Scientist: A phenylalanine on a helix, right beside a glutamate, stands out at this site on a bacterial single-stranded DNA-binding protein.

The target is: MSQYSINRVVLVGRLTQDPELRALPSGTSVCAMRIACNSRQRDADGTYSERPNYFDVSSFGAAGENVAEFMRKGSRVAIDGRLEWREWEAEQKKRQAVSIVADSVMFLDSPGERRAEEGGELAGVGAGGADDGLDF

The starting antibody Fv is: VH: EVKLVESGEGLVKPGGSLKLSCAASGFTVSKHIMSWVRQTPEKRLDWVAYIAISSDPSYYADTVKGRFTISRDNARNTLYLQMSSLKSEDTAMYYCTRSTIKSSGSVMDVWGTGTTVTVSS VL: DIVMTQSQKFMSTSVGDRVSVTCKASQNIGNYLAWYQQKSGQSPKVVIYSASSRYSGVPDRFTGSGSGTDFTLTISNVQSEDLAEYFCHQSKRFPRTFGGGTKLEIK

Colleague: Those are the target's F70 and E69, numbering sequentially along each chain. Heavy-chain loops cover them, while the light chain also reaches target D18 and R72. Every structure and binding effect here is computed, not measured, and may be mistaken.

Scientist: What is the predicted binding consequence of heavy Y50K?

Colleague: Improvement. The tyrosine in CDR-H2 lies against target F70. Lysine keeps that contact and adds a salt bridge to E69, so it probably serves both neighbours, one with its carbon chain and one with its charge. This becomes the best design so far.

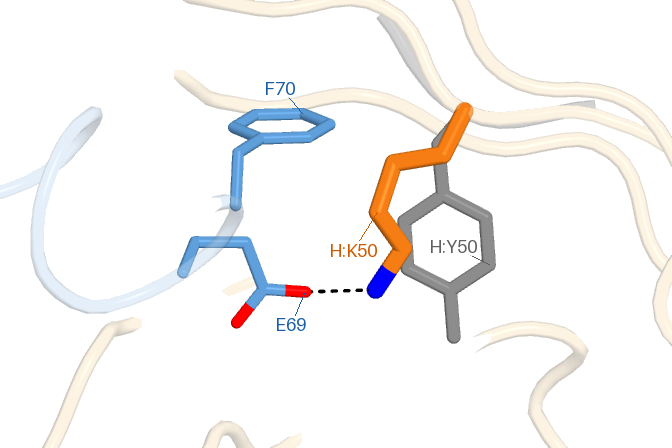
Heavy Y50K beside target E69 and F70, with the old side chain gray, the new one orange and target residues blue. Throughout, dashed lines are the polar contacts of just the one model drawn; the discussion ignores those that don't recur across predictions.

Scientist: True or false: heavy Y59N with heavy K102F strengthens predicted binding.

Colleague: False; it gets far weaker, and the candidate has no reliable placement. Y59 in CDR-H2 rests against target F70 and P111, while K102 in CDR-H3 only grazes L21. Losing the ring at 59 is a plausible cause, but the mutations come together. Neither stays.

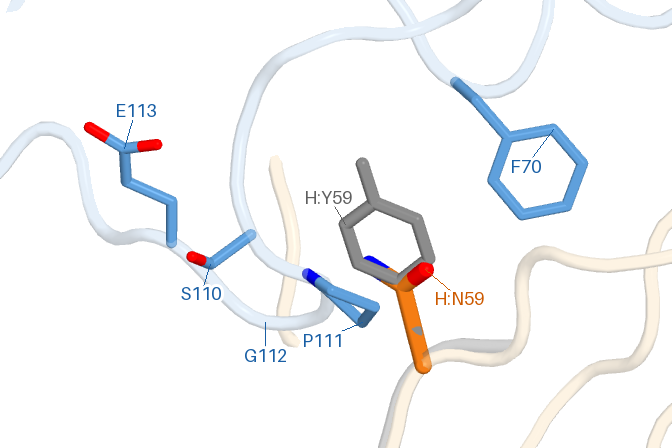
Heavy Y59N, overlaid on the earlier pose, with target F70 and S110 through E113.

Scientist: Might light F94Y make this a weaker binder?

Colleague: Yes, a far weaker one in the prediction, with no trustworthy pose. F94 in CDR-L3 meets target F70, ring against ring. Tyrosine adds only a hydroxyl, which perhaps lacks room or a hydrogen-bond partner there. The phenylalanine remains.

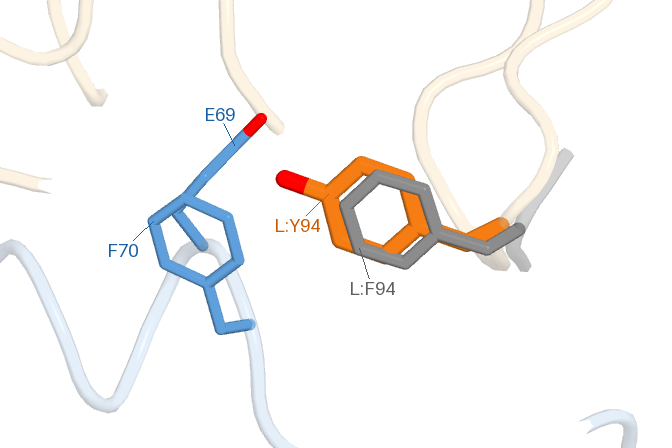
Light F94Y, overlaid on the earlier pose, with target E69 and F70.

Scientist: Would you classify heavy I33N as affinity-enhancing, affinity-reducing or neutral?

Colleague: Strongly affinity-reducing, as modelled, so it is dropped. I33 in CDR-H1 sits against target E69 and F70, and with asparagine the complex cannot be placed with confidence. A polar amide is probably a poor substitute for branched hydrocarbon beside that ring.

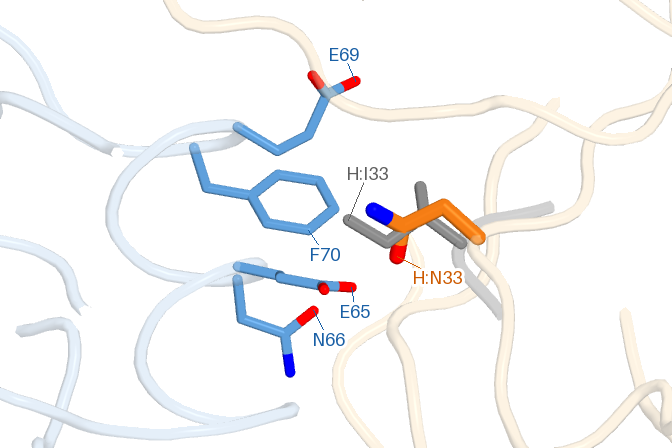
Heavy I33N with target E65, N66, E69 and F70.

Scientist: Give me a word for the expected effect of heavy I33R with light K92N.

Colleague: Decline, and a steep one, leaving no dependable pose. Arginine could in principle pair with target E69, but it displaces the snug isoleucine. Meanwhile, K92 in CDR-L3 forms a salt bridge with target D18, which asparagine cannot do. Either change could be responsible, and both are discarded.

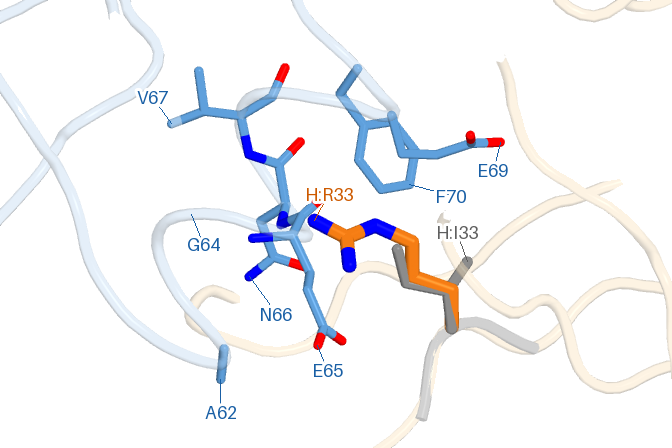
Heavy I33R, overlaid on the earlier pose, with nearby target residues including E65, N66, E69 and F70.

Scientist: True or false: heavy S103G with light K92N improves computed binding.

Colleague: False; it becomes much weaker, again without a credible pose. S103 in CDR-H3 only brushes target L21, whereas K92 has its D18 salt bridge and a backbone hydrogen bond to R72. Suspicion falls on the lost charge, though glycine might also loosen the loop. The best design so far stands.

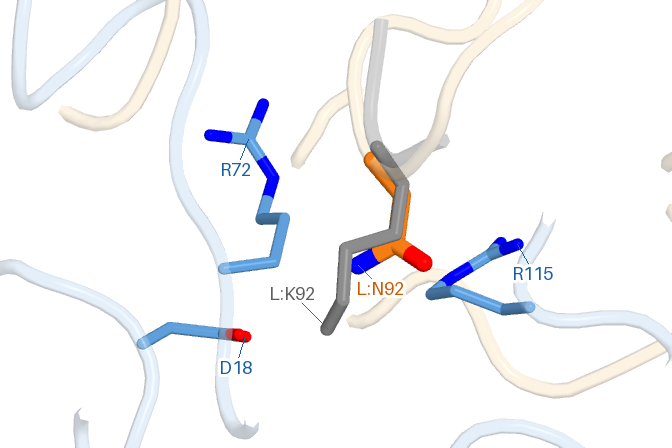
Light K92N, overlaid on the earlier pose, with target D18, R72 and R115.

Scientist: I wonder whether heavy I33G with heavy K102I weakens binding.

Colleague: Yes, it is predicted to be far weaker, and its placement is uncertain. Glycine removes the side chain that meets target E69 and F70, while K102 has little contact to lose. That fits a need for hydrophobic bulk at 33, although only I33N tests the position alone. Neither mutation is kept.

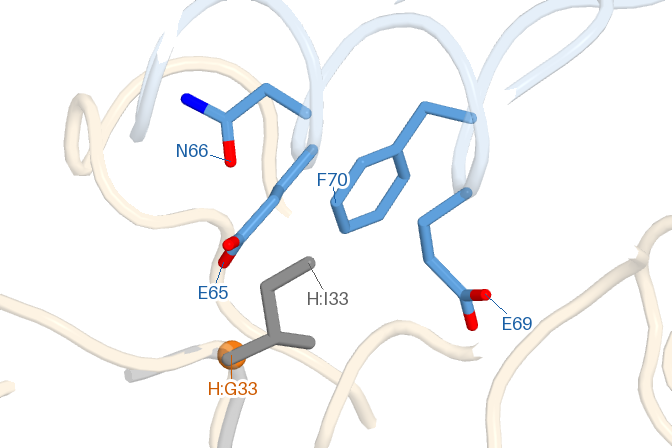
Heavy I33G, overlaid on the earlier pose, with target E65, N66, E69 and F70.

Scientist: How would you classify heavy Y59F with heavy S106N?

Colleague: Neutral for predicted affinity, so neither is adopted. Phenylalanine touches target F70 and P111 just as tyrosine does, suggesting that the ring matters more than the hydroxyl in this pose. In CDR-H3, asparagine preserves serine's hydrogen bond to E69 and adds some packing, with no net benefit for the pair.

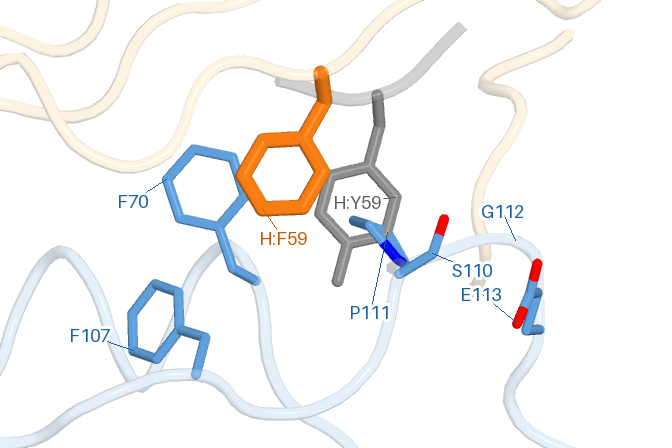
Heavy Y59F with nearby target residues including F70, F107 and P111.

Scientist: What is expected from heavy I53K with light P95W?

Colleague: Decline, a large one, with no convincing pose. I53 in CDR-H2 nestles against target A62 and N66, and P95 in CDR-L3 hardly reaches R114. Lysine may fit poorly against the helix, or replacing proline with bulky tryptophan may distort the light-chain loop. Both are set aside.

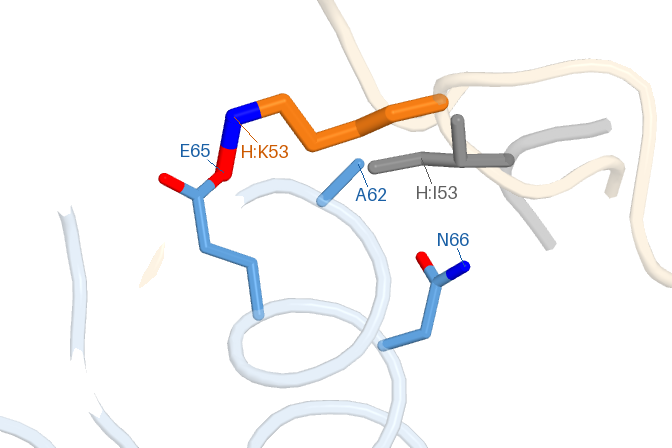
Heavy I53K with target A62, E65 and N66.

Scientist: True or false: heavy I53V with light R93E strengthens predicted binding.

Colleague: False; it is essentially unchanged. Valine retains the contacts with target A62 and N66, including the backbone hydrogen bond. In CDR-L3, position 93 trades a contact with R72 for a salt bridge to R114, perhaps too exposed to water to add much. The best design so far still carries only heavy Y50K.

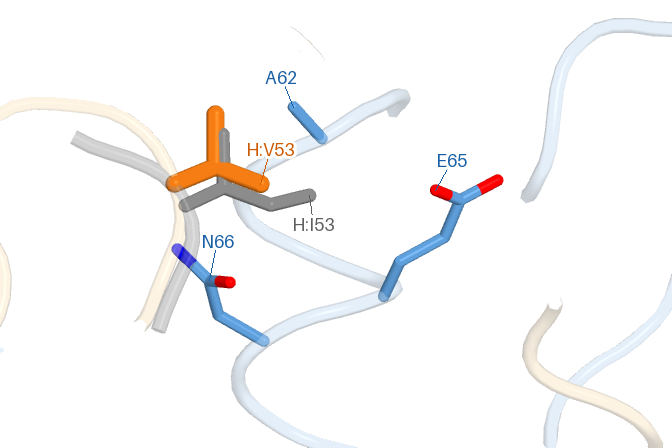
Heavy I53V with target A62, E65 and N66.

Scientist: Could heavy P57F with light R96Q give a weaker binder?

Colleague: Not weaker; stronger, in fact, by the prediction. Proline in CDR-H2 touches only target F107, whereas phenylalanine spans F70, F107 and P111, and heavy Y59 swaps F70 for S110. In CDR-L3, glutamine gives up arginine's salt bridge to E69 but still hydrogen-bonds to that residue, and it removes a positive charge near target R72. Broader hydrophobic contact and less repulsion could each help. Both mutations join the best design so far.

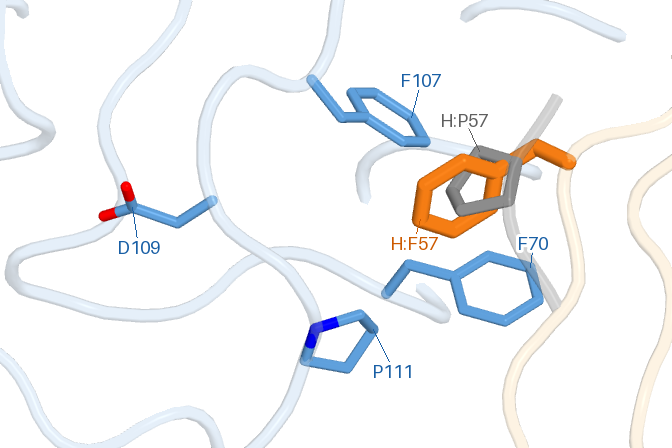
Heavy P57F with target F70, F107, D109 and P111.

Scientist: Is heavy S106R with light S91R affinity-enhancing, affinity-reducing or neutral?

Colleague: Affinity-reducing, as computed. Heavy R106 replaces a hydrogen bond to target E69 with salt bridges to E65 and E69. Light R91, in CDR-L3, keeps its backbone bond to R72 and also pairs with E69, but puts positive charge near R72. The pose shifts: heavy Y59 gains F70 and light Y32 gains R72, while heavy F57 loses P111 and heavy I101 loses E69. Crowding and repulsion may outweigh the new salt bridges, so both serines stay.

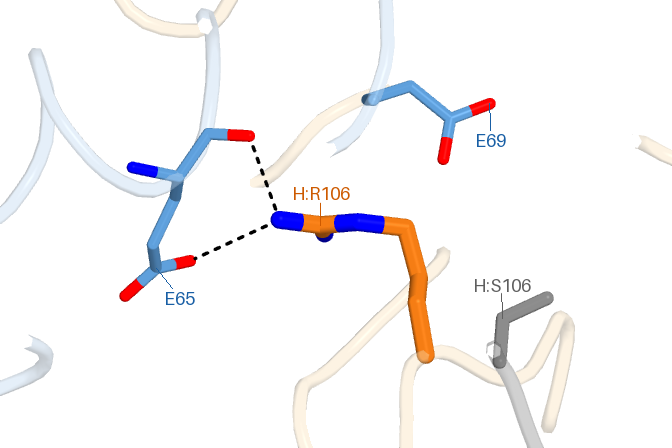
Heavy S106R with target E65 and E69.

Scientist: What verdict describes the predicted effect of heavy I53A with heavy K102H?

Colleague: Improvement. Alanine sheds isoleucine's packing against target A62, E65 and N66, keeping just the backbone hydrogen bond to N66. Histidine, like lysine, only skims L21. The contacts don't explain the gain, and neither mutation can take the credit alone. Both enter the best design so far.

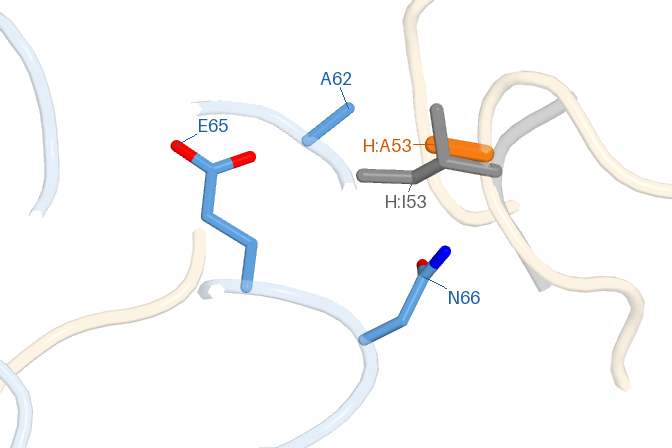
Heavy I53A with target A62, E65 and N66.

Scientist: True or false: heavy F57L with light R93K strengthens modelled binding.

Colleague: False; it gets weaker. Leucine holds target F107 but no longer reaches F70 or P111. Light R93, which here pairs with E118 despite the like charge of nearby R114, becomes a lysine with no lasting contact. Heavy Y59 also loses its hold on G112. Heavy I33 and Y59 pick up F70 and heavy I101 picks up A68, but that apparently fails to compensate. Neither mutation is retained.

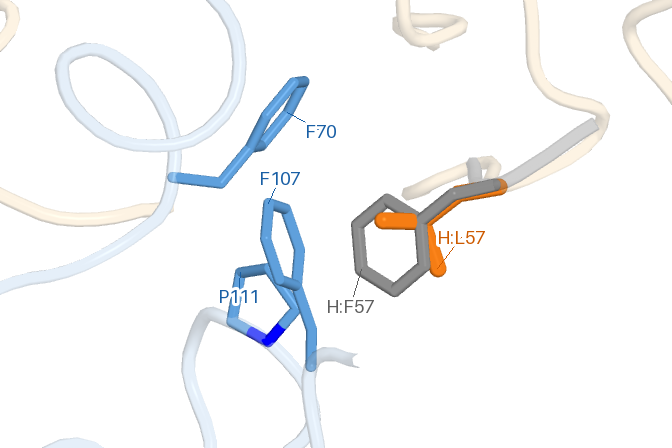
Heavy F57L with target F70, F107 and P111.

Scientist: Which design comes out best overall?

Colleague: The one with heavy Y50K, I53A, P57F and K102H, plus light R96Q. It is predicted to bind far better than the start, with a confidently modelled interface.

Its sequence is: VH: EVKLVESGEGLVKPGGSLKLSCAASGFTVSKHIMSWVRQTPEKRLDWVAKIAASSDFSYYADTVKGRFTISRDNARNTLYLQMSSLKSEDTAMYYCTRSTIHSSGSVMDVWGTGTTVTVSS VL: DIVMTQSQKFMSTSVGDRVSVTCKASQNIGNYLAWYQQKSGQSPKVVIYSASSRYSGVPDRFTGSGSGTDFTLTISNVQSEDLAEYFCHQSKRFPQTFGGGTKLEIK

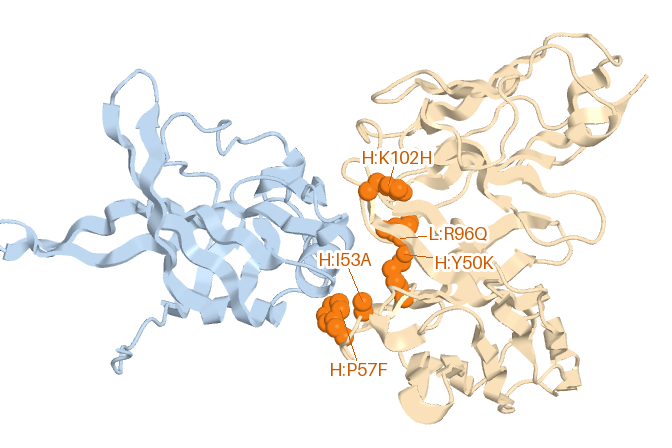
The whole final complex, with the target pale blue, the binder pale orange and side chains that differ from the start as orange spheres.

Scientist: So what does this target want from a binder?

Colleague: The predictions favor hydrophobic cover over target F70, F107 and P111, with phenylalanines at heavy 57 and light 94 and an aromatic ring at heavy 59. For target E69, they favor one lysine at heavy 50, neutral hydrogen-bond donors at heavy 106 and light 96, and isoleucines alongside at heavy 33 and 101. Heavy 53 can be small, since its backbone makes the bond to N66. The light backbone at 91 and 92 holds R72, and light K92 looks worth keeping for D18.

They disfavor a hydroxyl on light 94, giving up the isoleucine at heavy 33, and extra arginines crowded around E69 and R72. Much of this rests on paired mutations, so the firmest predicted lessons are heavy K50, heavy I33 and light F94, each tested alone.